# Mutating a nanobody against a small metal-binding protein

The starting design was a 116-residue nanobody (VHH) that could not be placed on its target with any confidence. That target was a small metal-binding protein from unclassified Deltaproteobacteria, possibly a single domain of it.

Target sequence: MRKIFFLMTAFSLLILSAQPLWARCAPLIREGRELLGKTQASKADQDKAKGLLEEAQKNLDAGDHGSGVKNANAALDLLKKK

Starting nanobody: QVQLQESGGGLVQAGGSLRLSCAASGNTSRIRYYGWYRQAPGKEREFVAGIGKKKTHYADSVKGRFTISRDNAKNTVYLQMNSLKPEDTAVYYCAALLKGEVDAYWGQGTQVTVSS

Folding the sequences together gives this model.
Amino acid sequence: MRKIFFLMTAFSLLILSAQPLWARCAPLIREGRELLGKTQASKADQDKAKGLLEEAQKNLDAGDHGSGVKNANAALDLLKKK
Amino acid sequence: QVQLQESGGGLVQAGGSLRLSCAASGNTSRIRYYGWYRQAPGKEREFVAGIGKKKTHYADSVKGRFTISRDNAKNTVYLQMNSLKPEDTAVYYCAALLKGEVDAYWGQGTQVTVSS
């Protein structure tokens, strides 16, 4: 049992990654925001991805999880390009 | 910021029922989603049930036995657990996701123990 590392750490991220369907959108947005901090993507792609993640957040807040997942995945694709 | 407090846990025989409550306080108007999660010793925390404004969602292992509901006037979410099995033994956690956020707030948990 890993009881000692539930603070604002990497283990907090692991707990969130086990989140269910209504939070399918939230984990993707979180992944995208984390990648913005360390991506090798171009500045242009980073700016586009940031915009897509902002839209995904609005979709999540409105309960439109389909659009949210679509926008978050599009952002991830830009941030993971090779 | 919000605080969540679970209650209603305890010891119950297999086949029995238990109702968990989660009272929310603080900036509760921004809560968009509540969830119940559980963690058995040596296992990862797993999703049990979730509720947004109207829609509910259940893990396959509890569908048909557990019911999530919310009372917005009391800022409280409930988990009715029927037909309990020893496999349902765990610490149950309430979680809330606020508008504009992607990281949930968590309660401290309540122990549910189902004896055979």

Every structure and binding outcome here is a prediction from a modeled interface, not a measurement. Each candidate was made from the incumbent, meaning the best design so far. Numbering is sequential along each chain, with no antibody scheme applied, and all mutations are in the nanobody.

## L97V and A104D

The CDR3 pair L97V and A104D underperformed the starting design in silico. One mutation shortened a hydrophobic side chain and the other added a negative charge. Neither design had a reliable pose, so contacts could not explain the difference. The starting design remained the incumbent.

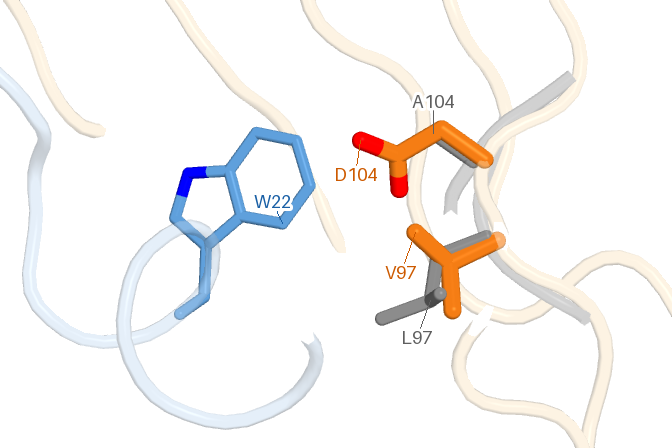
L97V and A104D near target W22, with the old binder laid onto the new pose, old side chains in gray, new ones in orange and target residues in blue. Each close-up shows one of several predicted models, with close polar atoms joined by dashes; only those that persist from model to model count as bonds in the text.

## G52S and H57N

Combining G52S and H57N in CDR2 was predicted to boost binding greatly. The nanobody now had a defined pose, in which N57 grazed target P20 and S52 made no lasting contact. Serine may have restrained a loop that glycine left flexible, or the smaller asparagine may have fitted better than histidine. Their effects could not be separated, and both were carried forward.

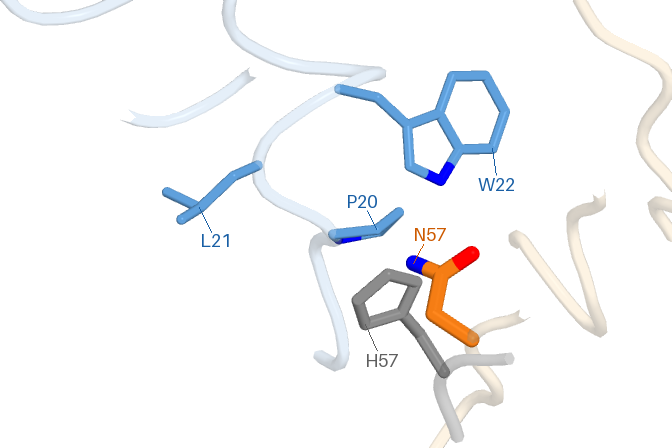
H57N beside target P20, L21 and W22.

## K55E and T56I

With K55E and T56I, also in CDR2, computed binding went up. K55 had only brushed target G63, whereas E55 lay against target L21 and hydrogen-bonded to target H65. A carboxylate can accept a hydrogen bond from histidine, which a charged lysine cannot. Position 56 had no consistent contact before or after, making E55 the likelier contributor. This candidate became the incumbent.

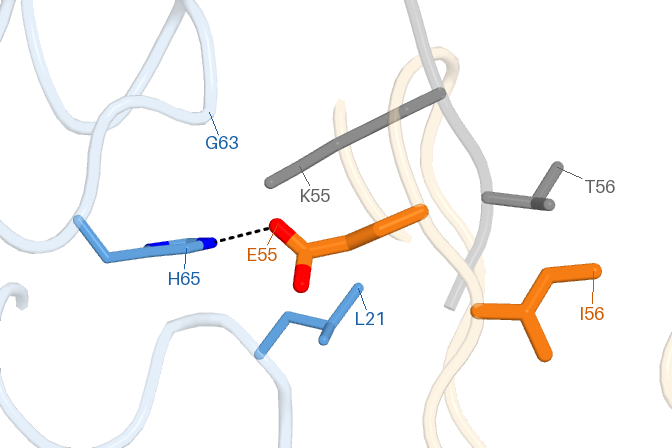
K55E and T56I with target L21, G63 and H65.

## K53R

The CDR2 mutation K53R was predicted to diminish binding. Neither lysine nor arginine engaged the target steadily, but nearby E55 lost its hydrogen bond to target H65. The charge was unchanged, so the bulkier guanidinium group may have disturbed the loop. K53 stayed.

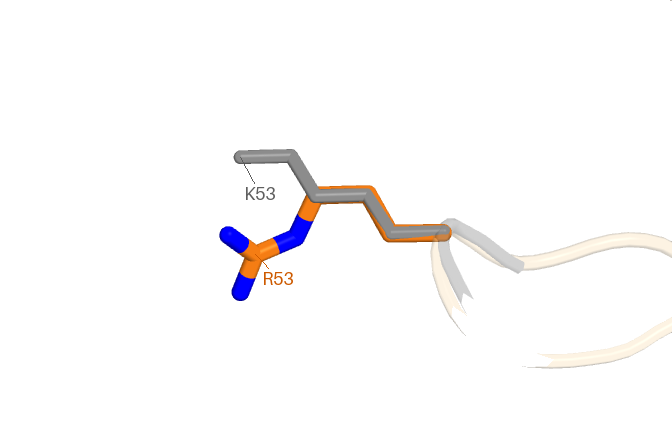
K53R, with the old binder laid onto the new pose.

## Y33I and E101Q

The candidate carrying Y33I in CDR1 and E101Q in CDR3 was expected to be a much weaker binder. Y33 had nestled among target L21, W22, L60 and H65 and hydrogen-bonded to the L60 backbone. Isoleucine, shorter and without a hydroxyl, reached only W22 and H65. The pose shifted, and target W22 lost its packing with the nanobody's L97 while gaining some with F47. Q101 preserved the backbone hydrogen bond to target Q57 but gave up a charge, so either mutation could have contributed. Both were dropped.

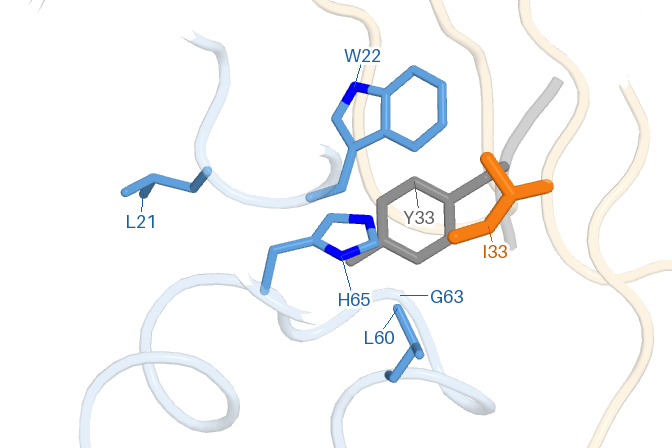
Y33I among target L21, W22, L60, G63 and H65.

## Y34R and A59L

Computed binding fell sharply with Y34R in CDR1 and A59L in CDR2. Y34's light touch on target W22 disappeared, and position 59 stayed out of steady contact. The nanobody nevertheless moved, losing the hydrogen bonds from E55 to target H65 and from E101 to target Q57. One or both original residues probably supported the binding loops, and both were retained.

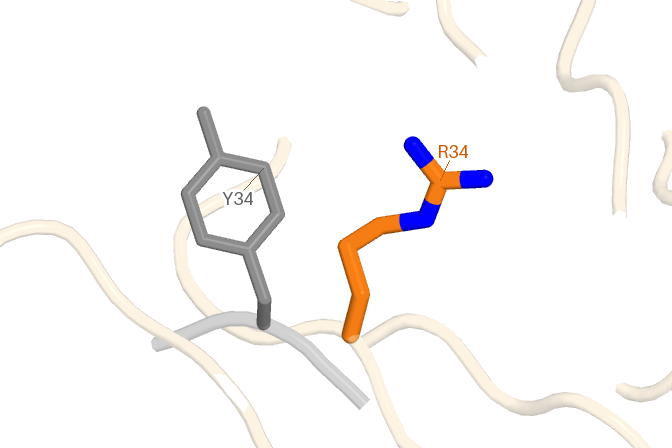
Y34R in the nanobody's CDR1.

## D103E

D103E in CDR3 was predicted to be highly damaging. Glutamate kept aspartate's salt bridge to target R30 and even added packing against it. Elsewhere, framework residue F47 came away from target Q19, and E101 lost its backbone bond to target Q57. Fitting an extra methylene into the same salt bridge may have pushed the loop out of register, and the incumbent kept D103.

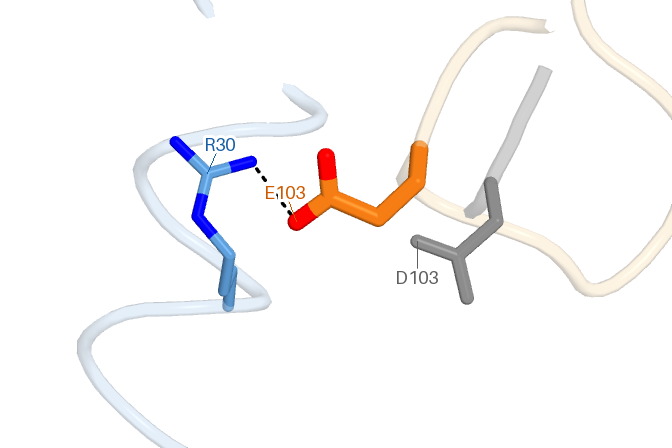
D103E next to target R30.

## E101Q and A104L

Together, the CDR3 mutations E101Q and A104L underperformed badly in silico. Position 101 still bonded to target Q57 through its backbone, but L104 only skimmed target W22, where alanine had fitted snugly. F47 lost target Q19, while E55 and N57 gained packing on target H65 and P20, respectively. Added bulk at 104 and lost charge at 101 were both plausible causes. Neither mutation was kept.

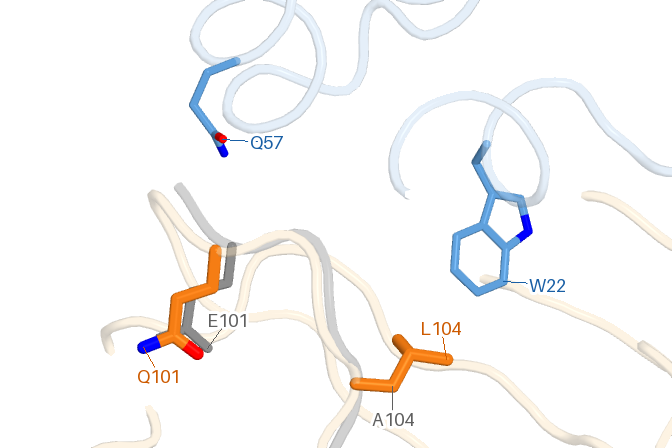
E101Q and A104L with target W22 and Q57.

## Y33T and Y34L

Placing Y33T and Y34L in CDR1 lowered computed binding. Threonine still met target W22 and H65 and formed a hydrogen bond to H65, but lacked tyrosine's contacts with L21 and L60. Position 34 remained marginal. In the shifted pose, S52 bonded to the backbone of target G63 and F47 moved from target Q19 to W22 and A23, while E55 lost its bond to H65 and L97 left L60. The new contacts apparently did not repay the losses, and the incumbent stood.

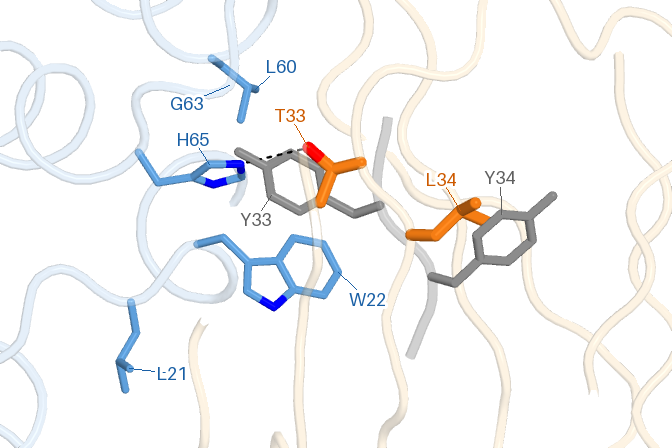
Y33T and Y34L with target L21, W22, L60, G63 and H65.

## Y33G and Y58N

Y33G in CDR1 plus Y58N in CDR2 was expected to give a weaker binder. Without a side chain, position 33 retained only a faint contact with target W22, and the pose changed. Position 58 had no steady partner in either design. Losing the ring at 33 seemed the likelier cause, though it was not isolated. The pair was discarded.

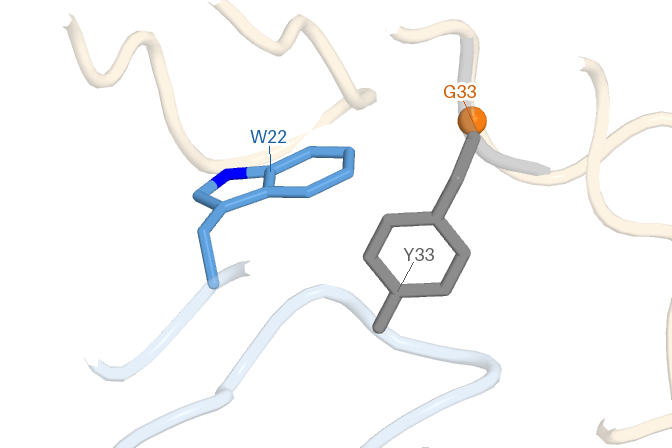
Y33G near target W22, with the old binder laid onto the new pose.

## E101L

On its own, E101L in CDR3 was predicted to diminish binding severely. The hydrogen bond to target Q57 survived, as a backbone interaction can when the side chain changes. N57 gained packing on target P20 and F47 lost it on target Q19, which hardly explained so large a drop. Glutamate may have offered longer-range electrostatic attraction, or suited the surrounding water better than leucine. It stayed in place.

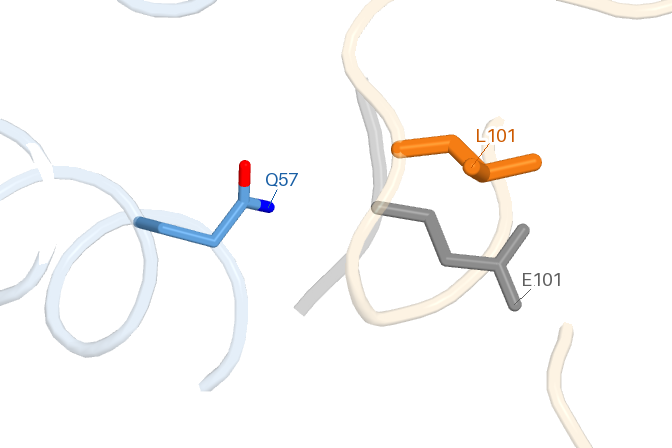
E101L beside target Q57.

## G35L and L98P

Computed binding went down steeply for G35L in CDR1 with L98P in CDR3. The slight contacts of G35 with target W22 and of L98 with target D61 both vanished. As the pose moved, target W22 left L97 and settled against F47 and N57. Leucine may have crowded a space that glycine left open, and proline may have bent CDR3 unfavorably. Neither went forward.

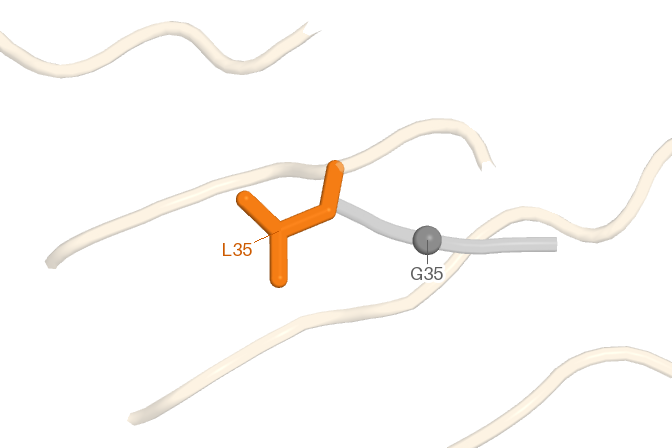
G35L in the nanobody's CDR1.

## I51R

The CDR2 mutation I51R underperformed the incumbent by a wide margin in silico. Only a glancing contact with target L21 was lost, too little to account for the result. This position commonly points into a nanobody's core, so a long, charged side chain may have upset the base of the loop. I51 was retained.

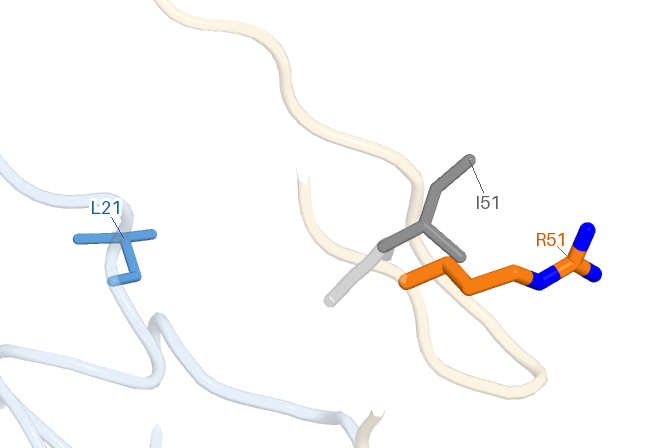
I51R near target L21.

## Y33F and E101D

Pairing Y33F in CDR1 with E101D in CDR3 was predicted to be very damaging. Phenylalanine lacks only tyrosine's hydroxyl, yet F33 held no steady contact with the target at all. Target W22 again exchanged L97 for F47. This suggested that the hydrogen bond to target L60 had helped seat the ring. However, D101, which kept its charge and its backbone bond to target Q57, was shorter and could have shared responsibility. The incumbent was unchanged.

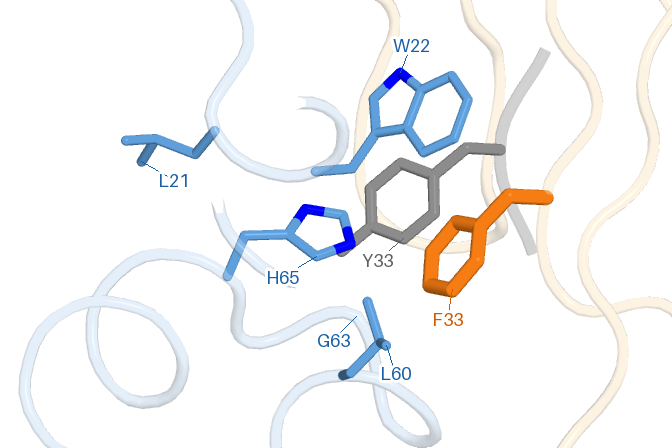
Y33F with target L21, W22, L60, G63 and H65.

## V102F

With V102F in CDR3, the nanobody was expected to be a far weaker binder. Valine had fitted against A26, I29 and R30 on a target helix, with its backbone hydrogen-bonded to R30. The phenylalanine candidate could not be positioned reliably and was dropped. Most likely, the ring was too large for a site that suited a compact, branched side chain.

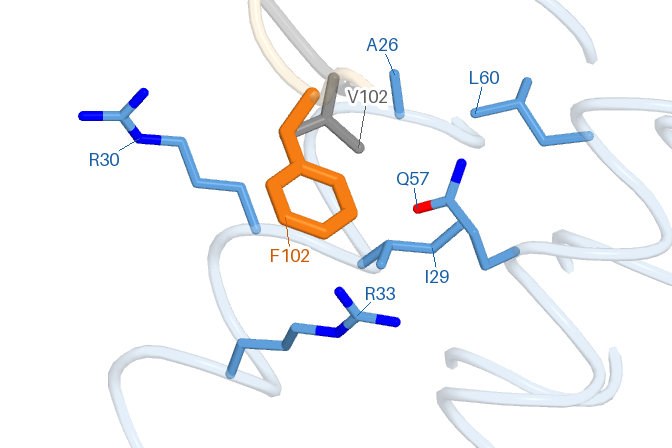
V102F with target A26, I29, R30, R33, Q57 and L60.

## E55K

E55K, which restored the original lysine in CDR2, sent computed binding sharply down. Packing on target L21 and the hydrogen bond to target H65 gave way to a passing contact with G63. The pose shifted too, taking F47 off target P20. Because I56 remained, this candidate isolated position 55 and supported glutamate as the source of the earlier gain. E55 was kept.

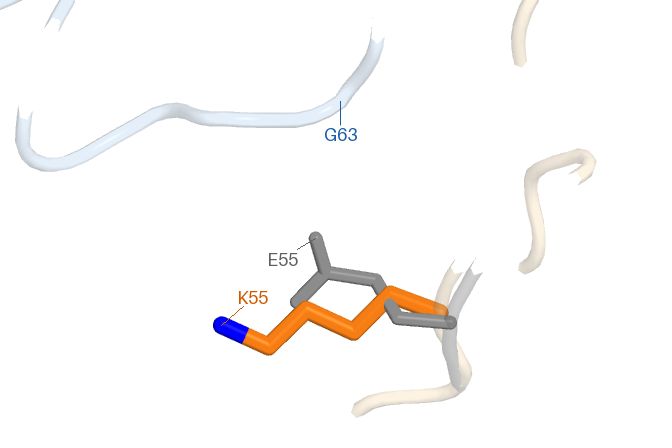
E55K near target G63, with the old binder laid onto the new pose.

## Y58S

Y58S in CDR2 outperformed the incumbent in silico. Tyrosine had made no consistent contact, and serine only just reached target S17, so direct contacts explained little. Removing a bulky ring may have let this stretch of the loop sit more comfortably against the target. The mutation was carried forward.

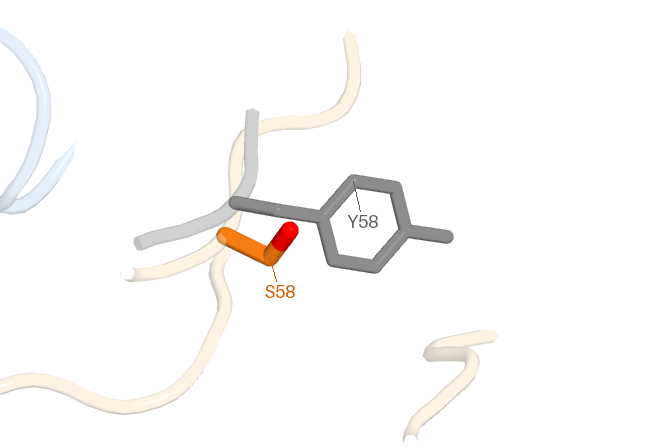
Y58S in the nanobody's CDR2.

## G50R and N57D

Adding G50R and N57D to CDR2 was predicted to diminish binding greatly. In the incumbent, G50 lightly touched target L21, while N57 rested on L21 and hydrogen-bonded to the backbone of target S17 and Q19. The candidate had no trustworthy pose. Arginine may not have fitted where glycine sat, and aspartate lacks the amide that lets asparagine donate hydrogen bonds to backbone carbonyls. Either could have been responsible, and both were discarded.

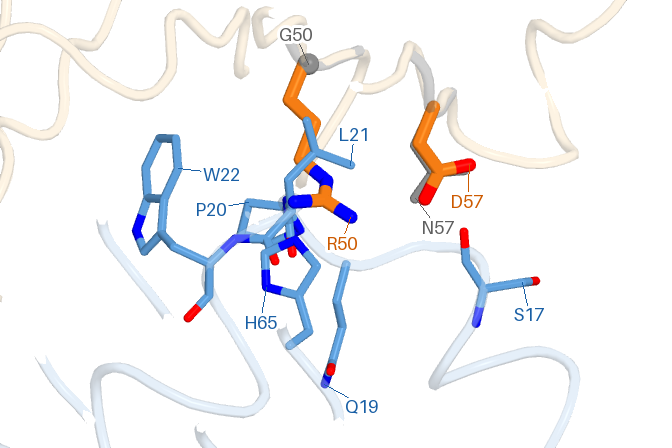
N57D and G50R with target S17, Q19, P20, L21, W22 and H65, the variant laid onto the earlier design's pose.

## The resulting design

The best design overall was the Y58S candidate, which carried G52S, K55E, T56I, H57N and Y58S, all in CDR2. It was predicted to bind far better than the starting nanobody, and its modeled interface was moderately confident.

Final sequence: QVQLQESGGGLVQAGGSLRLSCAASGNTSRIRYYGWYRQAPGKEREFVAGISKKEINSADSVKGRFTISRDNAKNTVYLQMNSLKPEDTAVYYCAALLKGEVDAYWGQGTQVTVSS

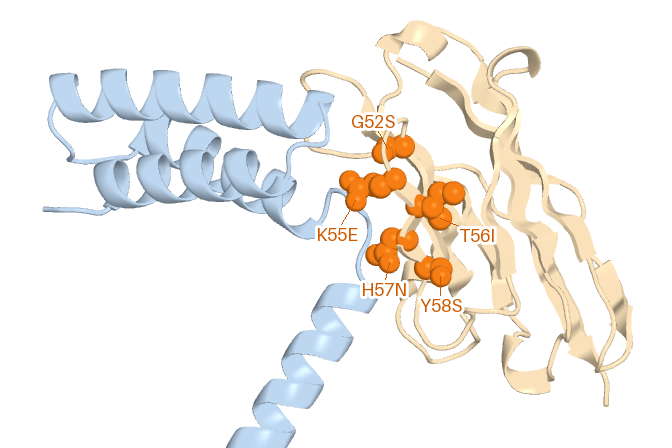
The whole final complex, with the target in pale blue, the nanobody in pale orange and side chains that differ from the start as orange spheres.

## What this target wants from a binder

The predictions favor hydrophobic and aromatic cover for the target's P20, L21 and W22 loop and nearby L60. The binder's Y33 was central, offering both a ring for packing and a hydroxyl for the L60 backbone. Every candidate that replaced it had lower computed binding, although each carried a second mutation. L97 also covered target W22 and L60, while the framework contributed Y37 against P20 and W22, and F47 against A18, Q19 and P20.

In CDR2, they favor polar side chains matched to their partners: glutamate at 55 for target H65, and asparagine at 57 for the backbone of target S17 and Q19. The case for E55 is firmer because it was tested alone. Serine was preferred to tyrosine at 58, and K54 met target A62 and G63.

In CDR3, they favor preserving the loop's fit along the target helices. K99 lay against target D61, and the backbones of G100, E101 and V102 bonded to target D61, Q57 and R30, respectively. Among the residues tried, this called for glutamate at 101, a compact valine at 102 and the shorter acid, aspartate, at 103 for the salt bridge to R30.

The predictions argue against lysine at 55, leucine at 101, a large ring at 102 and arginine at 51 or 53. They also caution against assuming that a conservative swap, or a position with little target contact, is safe: D103E and I51R each carried a large computed cost.